# Substitutions in a nanobody against ribosomal protein uS17

The target was bacterial small ribosomal subunit protein uS17.

Target sequence: MADKLITRTGVVISDSMDKTIGVVVERMVTHALYKKRVKKSRKYLVHDEHEQAKIGDVVEFIDCQPISKKIHWRLIRVIEQGKQSEVQK

Starting nanobody, numbered sequentially: QVQLVESGGGSAQPGGSLRLSCAVSGSIDNILLLGWFRQAPGKQRELVARINKVLDELNYADSVKGRFTISRDNGWNTVYLQSNSLKPEDSAVYYCNVLAFNVYTGKYGDYWGQGTQVTVSS

The predicted pose of the binder on its target:
């Protein structure tokens, strides 16, 4: 029984691969041994079928059936576009 | 409170050189991307050079490859752009850019400097 979909949010740090983006997710976690808050980051390869996301964008993605050996995540949507609003003529 | 302050711009003759610097300060942590863009009048802003810290890669626009070199200090507080063999086509406002975690907002953000003018005489 599937109870809920688990999505992740991260920042695109590469978009040079064909229909694949690199995404970094950062979380604050409590270190079990030292009881200190530490930053934990993880890199994901995410399938972007329609090439919607660009480097610097904030995106939401979800696991999926493997598209390849390394890619079992797919893009849901771009939450925030990165640097487009900074263009000035 | 993130600040990027560019310096080193100015005028140059064709074939000359300029070294641009960008001081990065404020409530940032964990830099992902750090680099330079430029915008000439009537044109869209374009990437010049970028350090991708996550992938350990350098990226250059084709128009500057072999002429421009991006670098940074050991502490990632300053990024540099050594701009050699300058051409009139390199005339633009140069902007420093960083994509990094902002400890004040608790999220990643894309931050820009105010720009420094580079003018290469025709």
């Amino acid at each position: 029984m599937a109870d809920k979909l688990i999505t992740r949010t991260g920042v695109v740090i590469s978009d040079s691969m064909d229909k694949t983006i690199g995404v970094v997710v950062e979380r604050m976690v409590t270190h079990a041994l030292y009881k200190k808050r530490v930053k934990k980051s993880r890199k994901y390869l995410v399938h972007d079928e329609h090439e919607q996301a660009k480097i610097g964008d904030v995106v939401e993605f979800i696991d999926c059936q493997p598209i390849s050996k390394k890619i079992h995540w797919r893009l849901i949507r771009v939450i925030e576009q990165g640097k487009q609003s900074e263009v000035q003529k | 409170q993130v600040q990027l302050v560019e310096s080193g711009g100015g005028s140059a003759q064709p074939g000359g050189s300029l070294r641009l610097s960008c001081a990065v300060s404020g409530s940032i942590d964990n830099i992902l991307l750090l680099g330079w863009f430029r915008q000439a009048p009537g044109k869209q802003r374009e990437l010049v050079a970028r350090i991708n810290k996550v992938l350990d890669e350098l990226n250059y626009a084709d128009s500057v490859k072999g002429r421009f070199t991006i670098s940074r200090d050991n502490g990632w507080n300053t990024v540099y752009l050594q701009s050699n063999s300058l051409k009139p086509e390199d005339s633009a406002v140069y902007y420093c850019n960083v994509l990094a975690f902002n400890v004040y907002t608790g999220k990643y953000g894309d931050y820009w400097g105010q720009g420094t003018q580079v003018t290469v005489s025709s």

Every change in binding described here, like every structure, was computed rather than measured.

## L99->I

The binder's L99, in CDR3, rested against target V11. With L99->I, the binder was predicted to hold the target about as firmly, so the starting design remained the current lead. The isoleucine lay against target G56 instead, apparently an even trade.

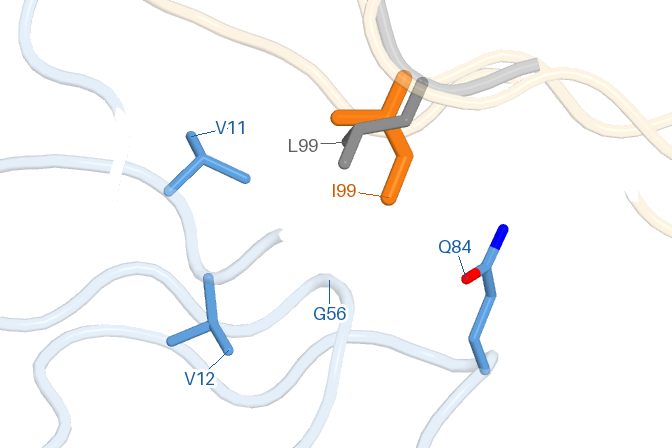
L99->I near target V11 and G56, with the old side chain gray, the new one orange and target residues blue. Dashes in these pictures mark polar contacts in a single prediction; only those that persist from model to model count as bonds in the text.

## L55->W

In CDR2, L55 touched target I13. L55->W made no real difference to predicted binding and was set aside. Tryptophan kept I13 and reached target G22 and K43, but binder L32 lost target V11, which may have offset the added surface.

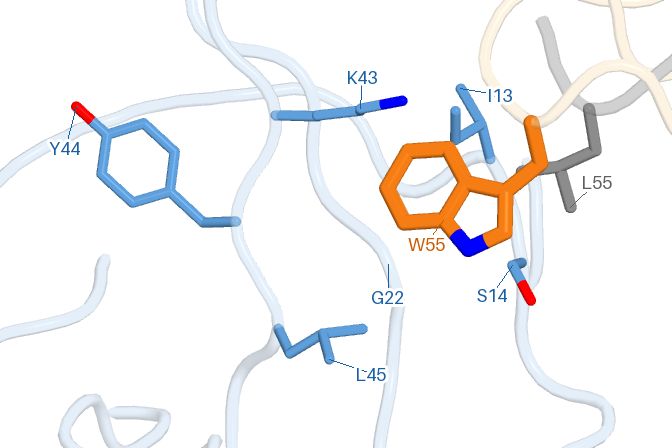
L55->W with target I13, G22 and K43.

## L33->A

CDR1 residue L33 leaned on target I55. The L33->A mutant was expected to bind less tightly than the current lead and was dropped. It could not be placed reliably on the target. Alanine may have been too short to cover I55 or support its own loop.

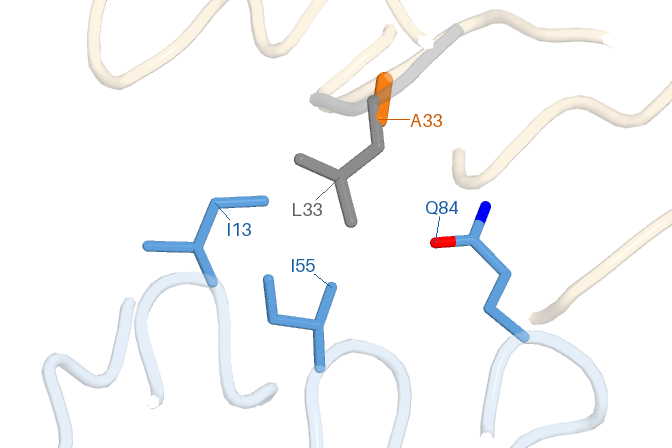
L33->A with target I13, I55 and Q84.

## L32->S, L55->F, L99->T and D110->P

Binder L32, in CDR1, had contacted target V11 and I13, while L55 met I13, L99 met V11, and D110, in CDR3, grazed G82 and K83. The mutant with all four substitutions roughly matched the current lead in predicted binding and was not kept.

The binder shifted. Its S32 had no lasting partner, F55 spread from target I13 to S14, G22, K43 and L45, and T99 and P110 both met target Q84. New hydrogen bonds formed from CDR2, while the salt bridge from binder D29 to target K39 disappeared. Gains and losses presumably balanced.

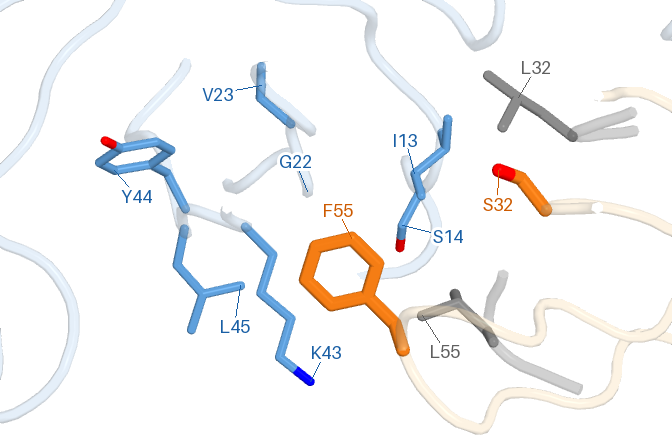
L55->F and L32->S with target I13, S14, G22, K43 and L45.

## L99->T

This substitution put a small polar side chain where leucine had touched target V11. The modelled interaction was essentially unaffected, and the current lead stood. Threonine hydrogen-bonded to target K83, and binder F101 picked up target M28. Leucine's contact with V11 seemed replaceable.

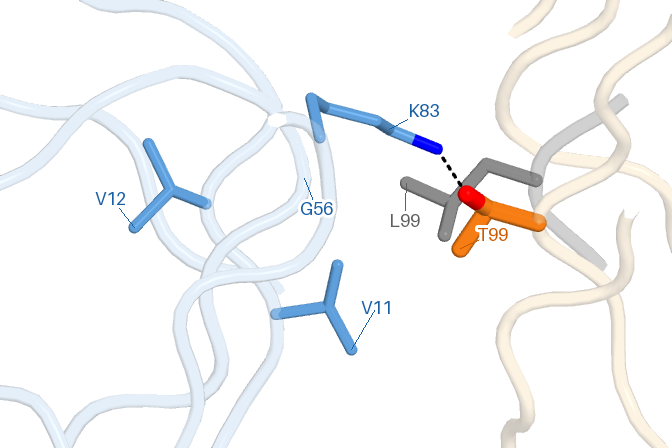
L99->T with target V11, G56 and K83.

## V54->S

V54, in CDR2, nestled among target I13, V24 and K43. Once V54->S was introduced, the predicted interaction weakened, and the mutant was discarded. No dependable binding arrangement emerged. A hydroxyl was probably a poor match for two aliphatic residues and the hydrocarbon stem of a lysine.

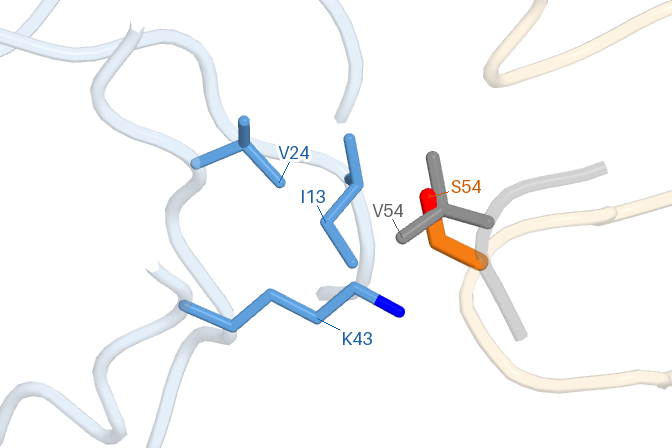
V54->S with target I13, V24 and K43.

## N30->V, L33->F, R50->T and D110->E

Binder N30, in CDR1, hydrogen-bonded to target E26. L33 and the CDR2 residue R50 both touched target I55, and D110 skimmed G82 and K83. With these four substitutions, the binder was predicted to hold the target less firmly, and none was retained. Its position became uncertain. Changing both partners of I55 may have hurt, but no single substitution could be blamed.

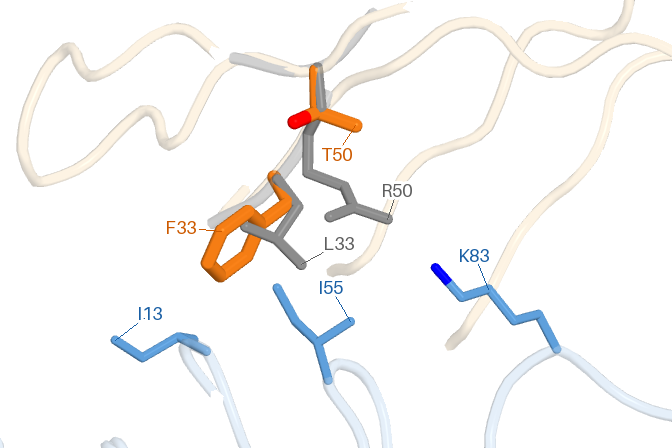
L33->F and R50->T, laid onto the earlier design's pose, with target I13, I55 and K83.

## D110->F

The binder's D110 made only glancing contact with target G82 and K83. D110->F improved predicted binding, and this mutant became the current lead. The ring settled against target I55, G56, G82 and Q84. The binder moved, giving up the contacts of its R50 with I55, L99 with V11 and W112 with K83. An aromatic face probably suited this patch because glycines leave flat backbone exposed, here beside a hydrophobic isoleucine.

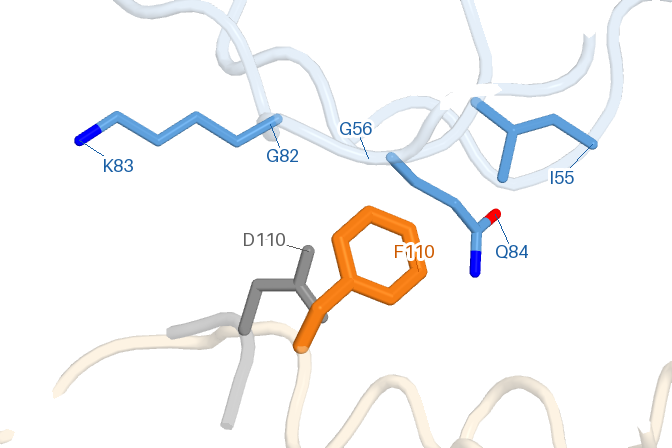
D110->F with target I55, G56, G82 and Q84.

## D29->N

D29, in CDR1, formed a salt bridge with target K39. The D29->N mutant was expected to bind about as well as the current lead and was not adopted. Neutral asparagine only brushed the lysine, suggesting that this ion pair had contributed little.

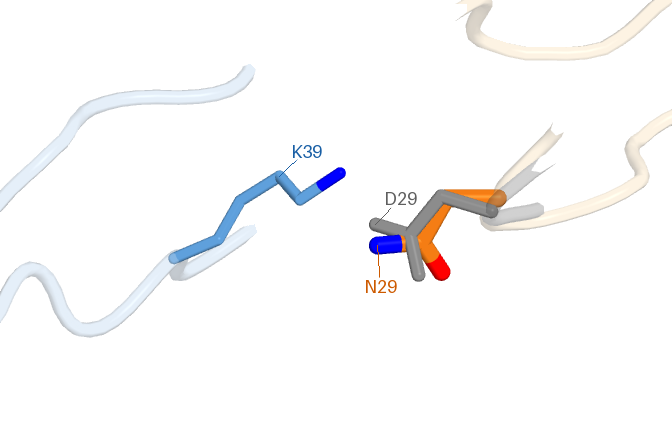
D29->N with target K39.

## V54->I

Here the valine against target I13, V24 and K43 was lengthened by one carbon. The binder with V54->I matched the current lead in predicted affinity, and valine stayed. Isoleucine touched I13 and K43 and made a backbone hydrogen bond to K43, while binder L32 took over V24. Taken with the serine result, this suggested that hydrophobic character mattered more than exact size.

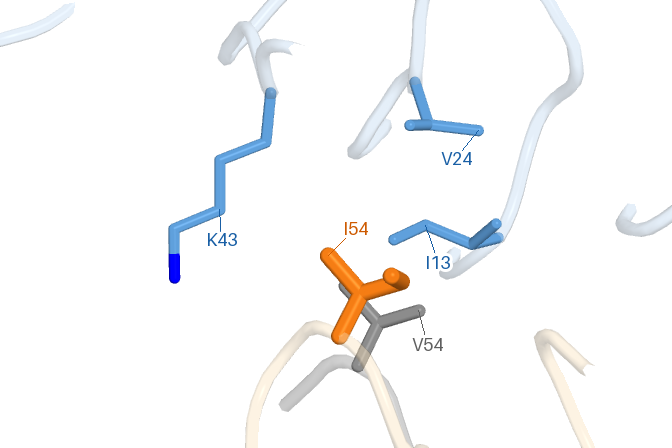
V54->I with target I13, V24 and K43.

## R50->N

In the current lead, binder R50 hydrogen-bonded to target Q84 and paired with target E86. The computed interaction suffered with R50->N, so arginine was retained. The mutant had no convincing placement. Asparagine likely lacked both the reach and the charge to engage the target's C-terminal tail.

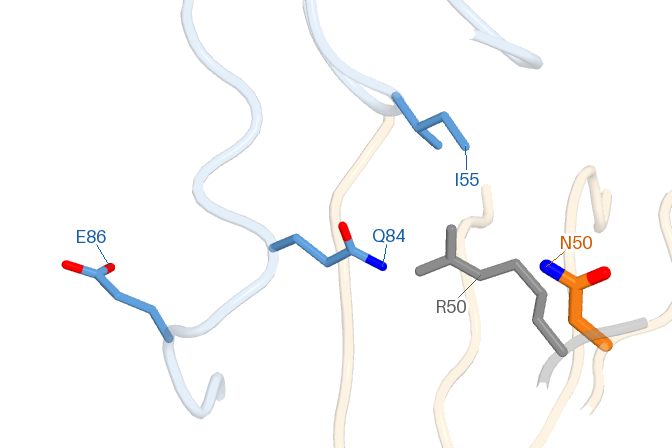
R50->N with target I55, Q84 and E86.

## L32->Y

By this point, binder L32 touched only target I13. Once L32->Y was introduced, the predicted interaction strengthened greatly, making this the current lead. Tyrosine lay across target V11, I13, V24 and E26 and hydrogen-bonded to E26. As the binder shifted, its L99 regained V11 and F101 met E26, although Y108 lost a hydrogen bond to E26. Tyrosine probably fitted both halves of the site, with a ring for the hydrophobic strand surface and a hydroxyl for the acid at its edge.

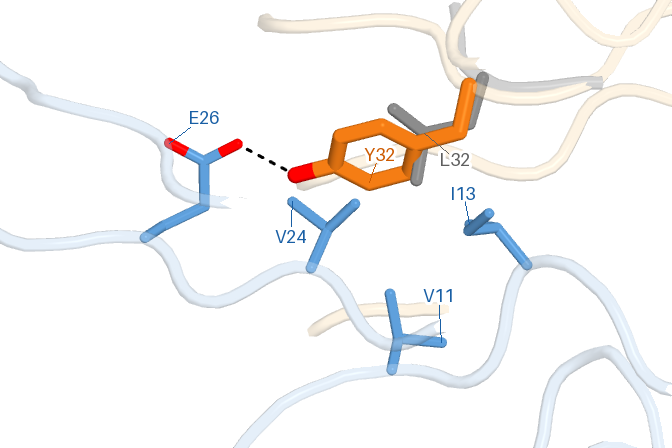
L32->Y with target V11, I13, V24 and E26.

## N30->E, N102->S, Y104->R and K107->R

Binder N30 hydrogen-bonded to target E26, K39 and S41, whereas N102, Y104 and K107, all in CDR3, had no persistent partners. With these four substitutions, the binder was predicted to hold the target more firmly, and all were carried into the current lead.

Binder E30 replaced D29 as the salt-bridge partner of target K39, despite sitting near the like charge of target E26. R107 paired with target E80, binder V103 reached target M28, and S102 and R104 stayed uninvolved. The new ion pairs may have helped, but none was tested alone.

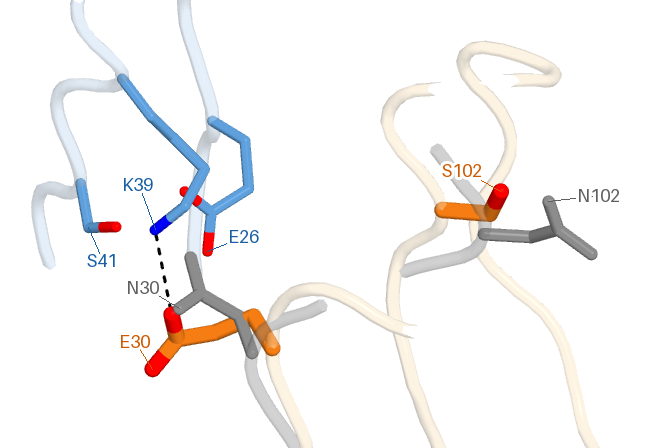
N30->E and N102->S with target E26, K39 and S41.

## V103->G

V103, in CDR3, rested on target M28. V103->G left predicted binding about the same and was not carried forward. Glycine lost the contact, while binder D29 returned to target K39. The M28 contact appeared to be dispensable.

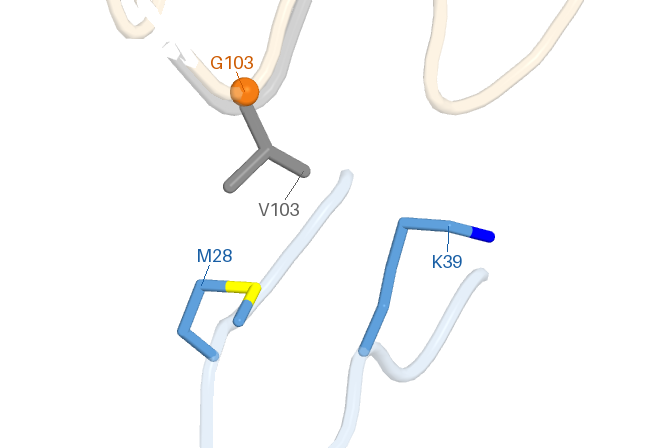
V103->G with target M28 and K39.

## Y32->L

This reversion replaced the tyrosine spanning target V11, I13, V24 and E26. The Y32->L mutant was expected to bind far less tightly than the current lead, which kept its tyrosine. Leucine reached only I13 and V24 and could not hydrogen-bond to E26. Binder V103 also lost target M28, and Y108 lost target G10 and its bond to the E26 backbone, suggesting that Y32 helped seat CDR3 too.

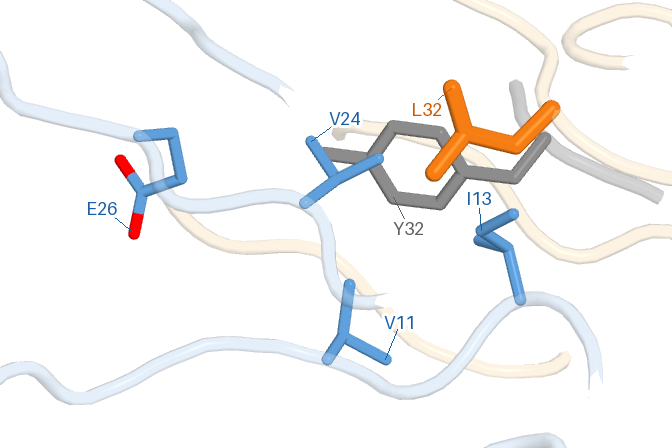
Y32->L with target V11, I13, V24 and E26.

## R50->S, L55->V, F101->K and Y108->R

Binder R50 hydrogen-bonded to target Q84, and L55 touched I13. In CDR3, F101 lay against target E26 and K39, while Y108 covered G10, V11, E26 and V58 and bonded to the E26 backbone. The mutant with all four substitutions fell far below the current lead in predicted binding and was rejected. It found no well-defined position. Trading two interface rings for flexible cations was a plausible cause, although replacing R50 alone had already proved costly.

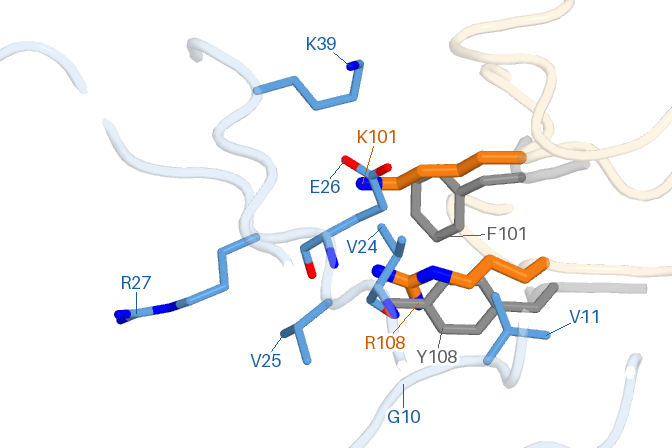
Y108->R and F101->K, laid onto the earlier design's pose, with target G10, V11, E26 and K39.

## The final design and what uS17 favors

The best design combined D110->F, L32->Y, N30->E, N102->S, Y104->R and K107->R. It was predicted to bind far better than the starting nanobody, with moderate confidence in the modelled interface.

Final sequence: QVQLVESGGGSAQPGGSLRLSCAVSGSIDEIYLLGWFRQAPGKQRELVARINKVLDELNYADSVKGRFTISRDNGWNTVYLQSNSLKPEDSAVYYCNVLAFSVRTGRYGFYWGQGTQVTVSS

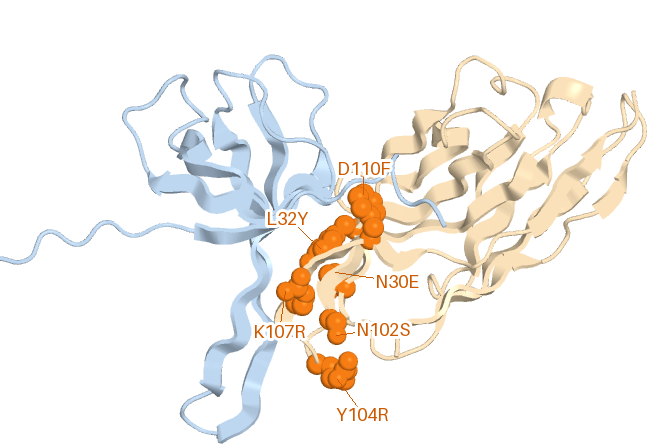
The whole final complex, with the target pale blue, the binder pale orange and side chains that differ from the start as orange spheres.

Above all, the predictions favored tyrosine at binder position 32, covering target V11, I13 and V24 while hydrogen-bonding to E26. They also favored phenylalanine at binder position 110, against target I55 and the neighboring glycines. Around these rings, the binder did best with valine or isoleucine at 54, leucine at 33 and arginine at 50, within reach of the target's tail. Its F101 and Y108 seemed worth keeping, and E30 and R107 were compatible with the rim charges of target K39 and E80, though these four were only ever changed in groups.

Binder positions 29, 55, 99 and 103 tolerated the single substitutions tried, without predicted gain. The predictions argued against leucine at 32, alanine at 33, serine at 54 and a short side chain at 50, and, more tentatively, against replacing the CDR3 rings at 101 and 108 with charged residues.